# Mutations in an antibody Fv modelled against RsfS

The starting design was an antibody Fv modelled across strands, helices and loops of the Bacillota ribosomal silencing factor RsfS.

Target sequence: MRRREGKSSRHEPGEEGTRLTELEVAIRAAQAAEGKKAERVVILDMRPLTVVTDYFVICSGQSMPQVRAIARGIEEALEKDGVRLRRREGDDRSSWILLDFGGVVVHVFHHAEREYYDLERLWADAPRVEWSPVST

Starting design: VH: QVQLQQWGAGLLKPSETLSLTCAVYGGSLLWRFWSWIRQPPGKGLEWIGEIMQGLLILYNPSLKSRVTMSVDTSKNQFSLKVSSVTAADTAVYFCARAFDLAGGLDVWGKGTTVTVSS VL: QSVLTQPPSASGTPGQRVSISCSGSSSDVLGTPVWWYQQLPGTAPKLLIFNDDERPSGVPDRFSGSKSGTSASLAISGLRSEDEADYYCAALVIKEQAEVFGTGTKVTVL

Co-folded model of the target and the binder:
Amino acid sequence: MRRREGKSSRHEPGEEGTRLTELEVAIRAAQAAEGKKAERVVILDMRPLTVVTDYFVICSGQSMPQVRAIARGIEEALEKDGVRLRRREGDDRSSWILLDFGGVVVHVFHHAEREYYDLERLWADAPRVEWSPVST
Amino acid sequence: QVQLQQWGAGLLKPSETLSLTCAVYGGSLLWRFWSWIRQPPGKGLEWIGEIMQGLLILYNPSLKSRVTMSVDTSKNQFSLKVSSVTAADTAVYFCARAFDLAGGLDVWGKGTTVTVSS
Amino acid sequence: QSVLTQPPSASGTPGQRVSISCSGSSSDVLGTPVWWYQQLPGTAPKLLIFNDDERPSGVPDRFSGSKSGTSASLAISGLRSEDEADYYCAALVIKEQAEVFGTGTKVTVL
Repeated sequence: MRRREGKSSRHEPGEEGTRLTELEVAIRAAQAAEGKKAERVVILDMRPLTVVTDYFVICSGQSMPQVRAIARGIEEALEKDGVRLRRREGDDRSSWILLDFGGVVVHVFHHAEREYYDLERLWADAPRVEWSPVST
Repeated sequence: QVQLQQWGAGLLKPSETLSLTCAVYGGSLLWRFWSWIRQPPGKGLEWIGEIMQGLLILYNPSLKSRVTMSVDTSKNQFSLKVSSVTAADTAVYFCARAFDLAGGLDVWGKGTTVTVSS
Repeated sequence: QSVLTQPPSASGTPGQRVSISCSGSSSDVLGTPVWWYQQLPGTAPKLLIFNDDERPSGVPDRFSGSKSGTSASLAISGLRSEDEADYYCAALVIKEQAEVFGTGTKVTVL
């Protein structure tokens, strides 16, 4: 298989004019969560169902410290990619942290609260996005 | 500092619809749960439901068929309706804000006394 | 329906320790964090304990919470006359997607 077929490998370095799509942001958030060993990382395509955002990324941790580590890992990874956090709800003691990146909203749950709110059942009509745990 | 002011009709006849409103001052409604709780005279607290705009609404299963909650973002207000009231709906009704996304009610309204006549 | 059961009353003299139990009807009821509320006479409730054992800013350290197995507990050490109030536990019940308050405990200072 050929890498980067038919496409120039040149990028215009340092320009803000090259923005990640909302789908790319969602995938990178999911990959960052996976890198922090988050459980059941899911991307929901919300565009057919609501105007509040384009994608949900939903994941969970087994403990409050892991929930914090997952959320912080996602924030740091997306910041390195030039994606700024617009709003955070939840702190170091929270069982649910919400990270609002605009077109992508990330939900990091303690596993018990994920079962309680069950956003996947609530939004069962949202298409699931297929994604790879590792960048290519 | 977030503060809640609540109001609504305090005296109802059986079968009427209870309507209460809670205004939020010093904070945004966005990405947070807002709750209604009631307390019959001399009795304990009963959770009615909670709402986060754009995400979900949860209702107490025993009340779900009669309860509607809503948000008016333009006025920074949230509301409760309870249909088909009876004397059993006589209570003090409180609005509240969740401390954390998953609960813990840290800011409360002062309460609205609702009486359903016989 | 899931219930959080508390003793209807508890009492002590100033300086004593009073404990209030909160028992769930099943392990599903206590599978999530427990909150405690204090309600002084004629007022709205106030958050006293969250996440089983954490105190919000401004709550004295003589109030403490714990959870073990099927039961949670609120302890008041160094009991004072201003502690005379009703106390409620609360938790999320996953199976019902509902928040449940405990039955309430009236604390009397003798």

Binder residues are marked HC (heavy chain) or LC (light chain) and numbered sequentially along each chain; unmarked residues belong to the target. All structures and effects described here were computed, not measured.

HC Trp31 lay against Arg87, Leu98 and Val105 on the strands and hydrogen-bonded to Asp100. HC Phe33, HC Leu55 and HC Leu101 surrounded Trp96, while LC CDR3 met the helical Tyr116. Salt bridges joined HC Arg32 to Glu89 and LC Glu54 to Arg93. Each step was built on, and compared with, the best design so far, called the baseline.

## Step 1: HC E50M/LC G31F

HC Glu50 grazed Tyr116 and Tyr117, and LC Gly31 had no consistent contact. The double mutant ranked worse and was dropped. It could not be placed reliably on the target, leaving the cause unresolved.

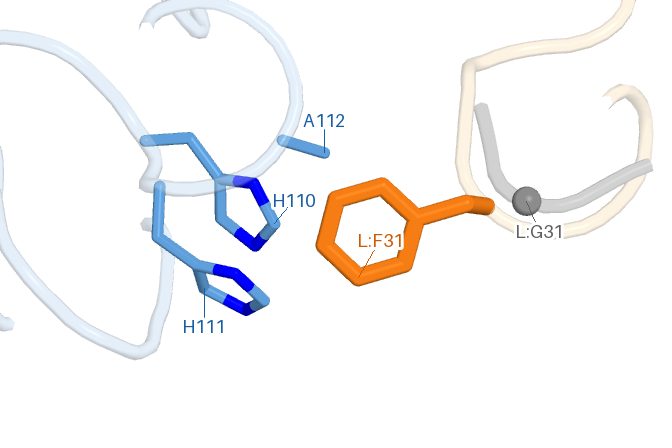
LC G31F overlaid on the earlier pose near His110, His111 and Ala112, with the old residue gray, the new orange and the target's blue. In every panel, a dashed line is a polar contact in that particular model; the text goes by what most predictions agree on, which may be fewer bonds.

## Step 2: HC L55V/D100E

HC Leu55, in CDR2, contacted Phe56, Trp96, His107 and Leu119; HC Asp100, in CDR3, brushed Ser94. Predicted affinity increased, and both mutations entered the baseline.

HC Val55 kept Trp96 and Leu119 and formed a backbone hydrogen bond to Trp123, as HC Gly54 did to Thr50. HC Glu100 sat near the like-charged Asp91. The shorter valine may have let its loop settle closer, although neither mutation was tested alone.

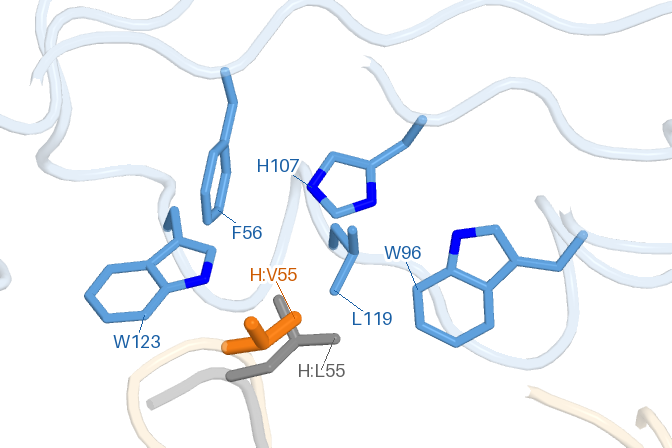
HC L55V with Phe56, Trp96, His107, Leu119 and Trp123.

## Step 3: LC A98Y

LC Ala98 hydrogen-bonded to Tyr116 through its backbone. Tyrosine ranked about the same and was not kept. The bond persisted, consistent with a contact that depended little on the side chain.

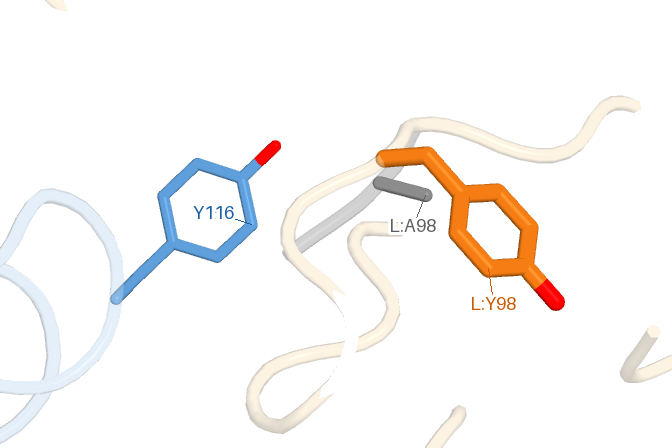
LC A98Y beside Tyr116.

## Step 4: HC W31H/LC E99L

HC Trp31 touched Val52, Arg87, Leu98 and Val105 and bonded to Asp100, whereas LC Glu99 only skimmed Tyr116. The calculation strongly disfavored the pair, which was discarded. No reliable pose emerged. Histidine's smaller, more polar ring probably could not cover the same surface, but the LC mutation may also have contributed.

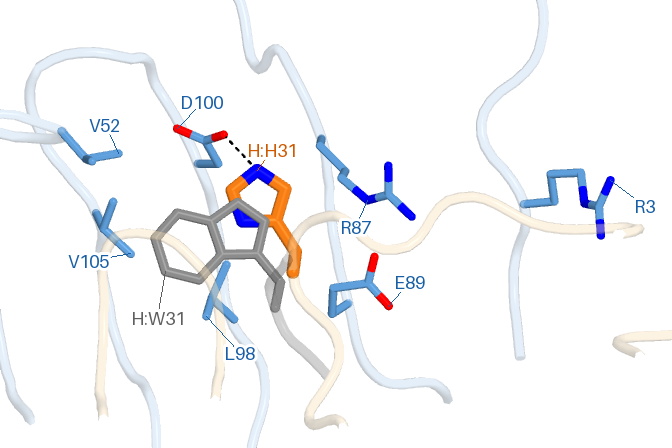
HC W31H with nearby residues including Val52, Arg87, Leu98, Asp100 and Val105.

## Step 5: HC L30I/Q53P

The backbone of HC Leu30 bonded to Arg87, and HC Gln53 lightly touched Val52. The modelled interaction got stronger, so both mutations were carried forward. HC Ile30 kept the bond and rested against Val52, while HC Pro53 remained peripheral. Proline may have stiffened CDR2, though its effect was not isolated.

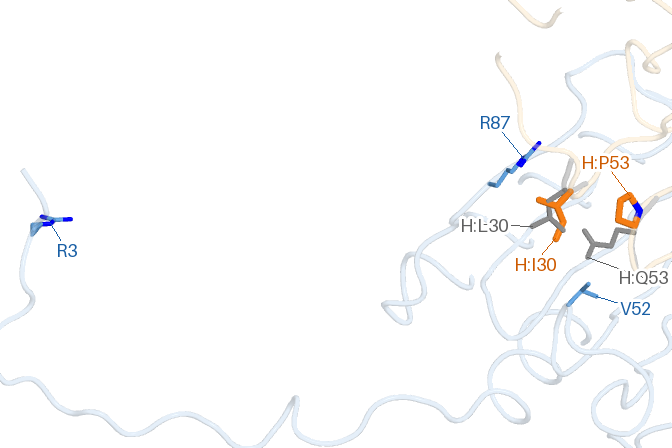
HC L30I/Q53P with Arg3, Val52 and Arg87.

## Step 6: HC E100Y

HC Glu100 hydrogen-bonded to Ser94 but lay close to the acidic Asp91. Predicted affinity was essentially unchanged with tyrosine, and glutamate stayed. The ring met Gly90 and Asp91, and the residue hydrogen-bonded to the latter, perhaps trading one set of contacts for another of similar worth.

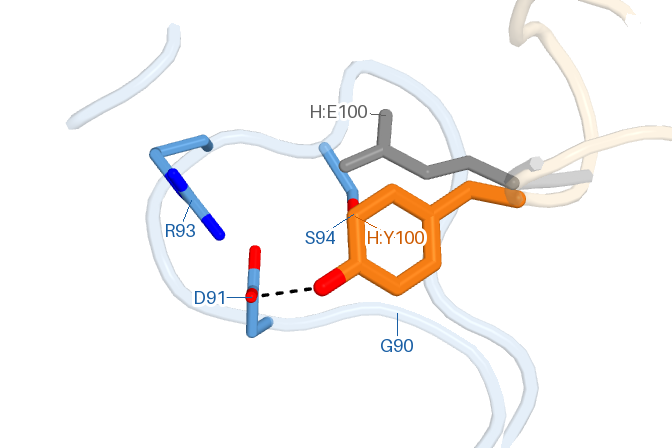
HC E100Y with Gly90, Asp91, Arg93 and Ser94.

## Step 7: HC R32K

HC Arg32 paired with Glu89 while lying near the positive Arg87. Lysine was predicted to improve binding and joined the baseline. It retained the salt bridge, and both it and HC Trp31 now packed against Glu89. Arg87 remained close, so a better fit seemed likelier than relief of repulsion.

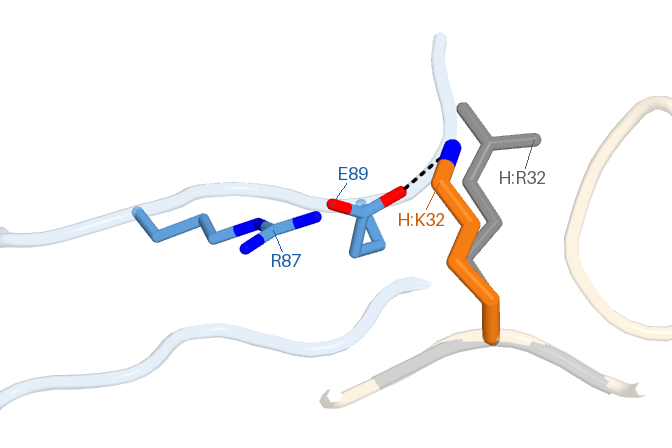
HC R32K with Arg87 and Glu89.

## Step 8: HC M52I/V55S

HC Met52 rested on Trp96; HC Val55 contacted Phe56 and Leu119 and bonded to Trp123. This variant ranked far worse and was rejected. Its pose was uncertain. A polar serine on a hydrophobic patch, a branched isoleucine replacing flexible methionine, or both could have been responsible.

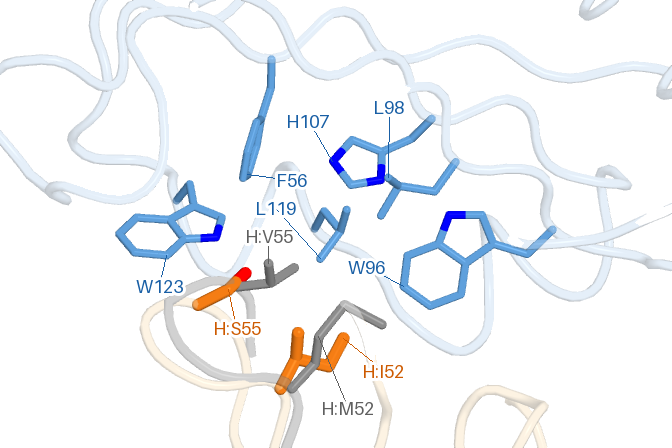
HC M52I/V55S overlaid on the earlier pose near Phe56, Trp96, Leu98, His107, Leu119 and Trp123.

## Step 9: HC F33S

HC Phe33 lay against Trp96 and Tyr117. With serine, the modelled interaction got weaker, and the baseline stood. HC Ser33 made no lasting contact, suggesting that reaching these aromatic residues required a larger, nonpolar side chain.

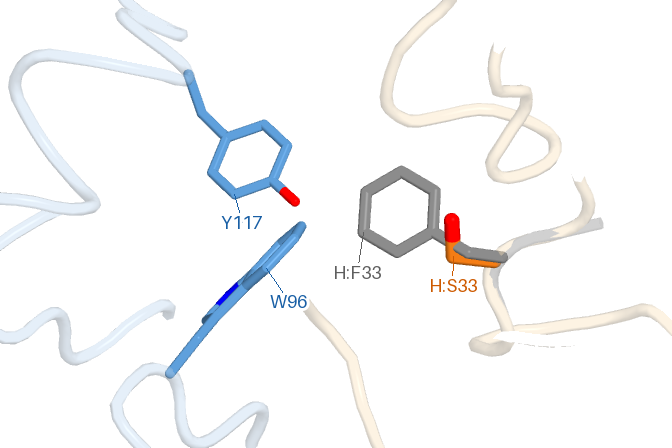
HC F33S with Trp96 and Tyr117.

## Step 10: HC S28Y

HC Ser28 scarcely reached Arg87. Tyrosine was disfavored by the calculation and set aside. It did pack against Arg87, so the contacts did not explain the result.

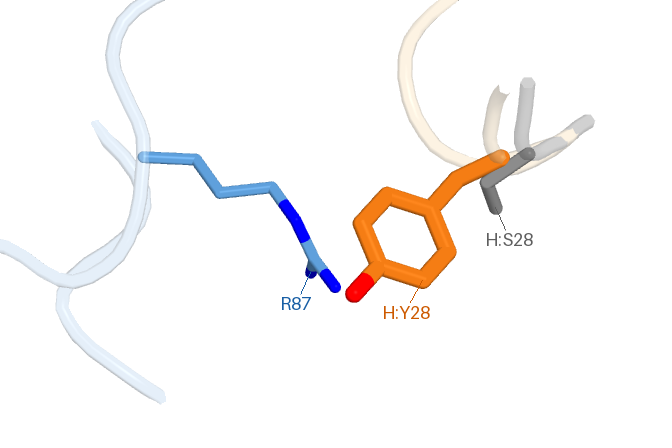
HC S28Y beside Arg87.

## Step 11: HC I30D

In the current baseline, HC Ile30 only grazed Val52 and Arg87. Aspartate made no appreciable difference to predicted binding and was not adopted. It bonded to Arg87 through its backbone, as leucine had, implying that this side chain mattered little.

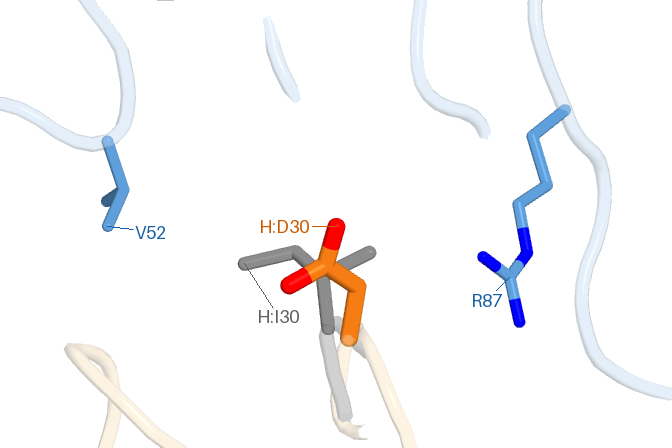
HC I30D with Val52 and Arg87.

## Step 12: HC V55L/L56F

HC Val55 touched Phe56 and Leu119 and made its backbone bond to Trp123; HC Leu56 contacted Trp96, Tyr117 and Leu119. Predicted affinity decreased sharply, and neither mutation was kept.

HC Leu55 touched Trp123 without the hydrogen bond, and HC Phe56 reached Leu122 in place of Trp96. The combined bulk may have shifted the loop, but the two effects could not be separated.

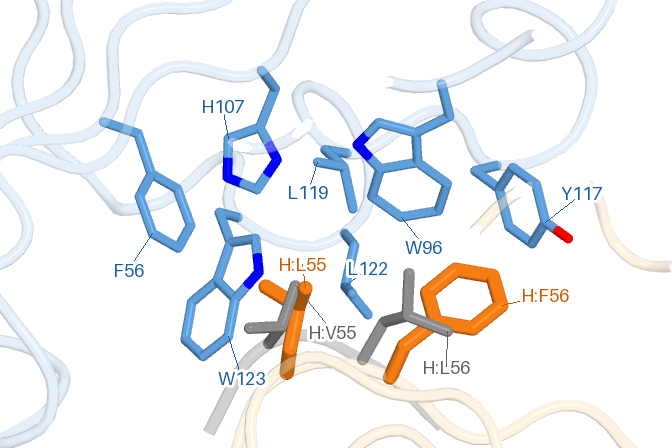
HC V55L/L56F with target residues Phe56, Trp96, His107, Tyr117, Leu119, Leu122 and Trp123.

## Step 13: HC E100A/LC E54R

HC Glu100 bonded to Ser94, and LC Glu54 formed a salt bridge with Arg93. The pair was predicted to impair binding severely and was dropped. Neither new residue held a steady contact. Placing a positive charge near Arg93 was a plausible cause, although losing the contacts of HC Glu100 may also have mattered.

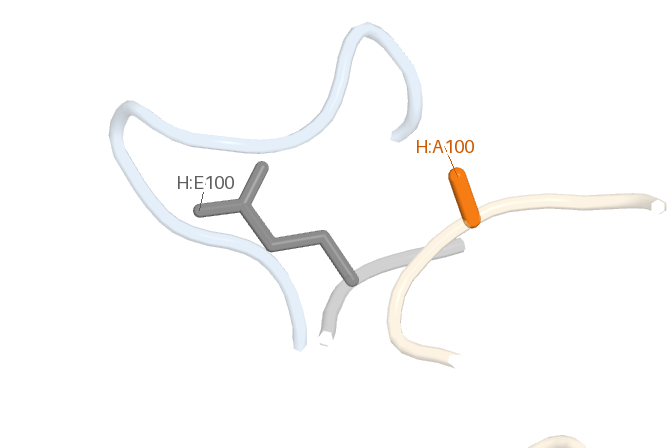
HC E100A, with the earlier binder overlaid on the new pose and no target residue near enough to draw.

## Step 14: HC F33L

HC Phe33 still bridged Trp96 and Tyr117. The calculation favored leucine, which was retained. It preserved both contacts, and HC Met52 additionally reached Leu98. Together with the serine result, this suggested that the site needed hydrophobic bulk but no aromatic ring.

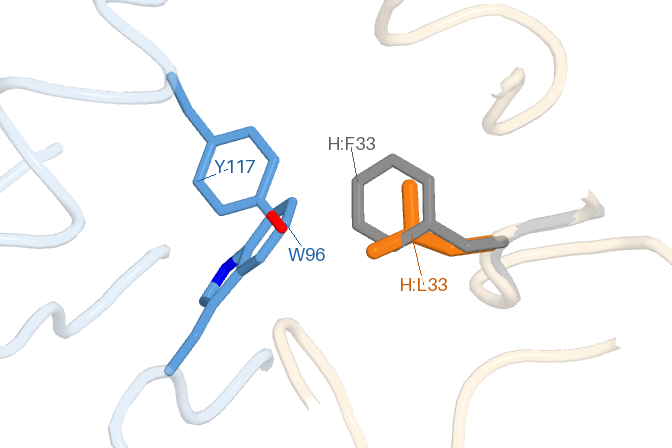
HC F33L with Trp96 and Tyr117.

## Final design: HC L30I/R32K/F33L/Q53P/L55V/D100E

The baseline after step 14 was the best design overall. It ranked far better than the start and had a confidently predicted interface.

Final sequence: VH: QVQLQQWGAGLLKPSETLSLTCAVYGGSLIWKLWSWIRQPPGKGLEWIGEIMPGVLILYNPSLKSRVTMSVDTSKNQFSLKVSSVTAADTAVYFCARAFELAGGLDVWGKGTTVTVSS VL: QSVLTQPPSASGTPGQRVSISCSGSSSDVLGTPVWWYQQLPGTAPKLLIFNDDERPSGVPDRFSGSKSGTSASLAISGLRSEDEADYYCAALVIKEQAEVFGTGTKVTVL

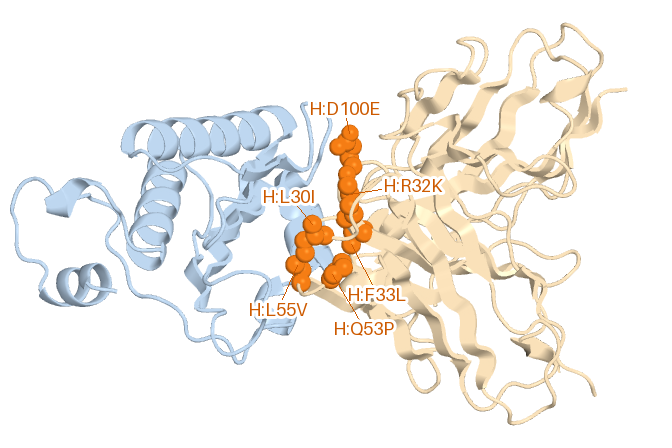
The final complex, with the target pale blue, the binder pale orange and side chains differing from the start as orange spheres.

## What the predictions favored against RsfS

The predictions favored hydrophobic coverage of Trp96, Leu98, Tyr117 and Leu119, supplied by HC Leu33, HC Met52, HC Val55, HC Leu56 and HC Leu101. Leucine suited HC position 33 better than phenylalanine or serine. The best designs had a compact valine at HC position 55, bonded through its backbone to Trp123, and the large HC Trp31, which spanned the strands and bonded to Asp100. HC Leu58, LC Leu92, LC Ile94 and LC Gln97 contacted Tyr116 but were never varied.

Around this core, the preferred design placed a positive HC Lys32 against Glu89 and an acidic LC Glu54 near Arg93. HC position 30 and LC position 98 tolerated quite different side chains.

The calculations argued against a small polar residue at HC position 33 and tyrosine at HC position 28. Less certainly, because these mutations came in pairs, they also argued against shrinking HC Trp31, making HC position 55 polar, enlarging HC positions 55 and 56 together, or reversing the charge facing Arg93.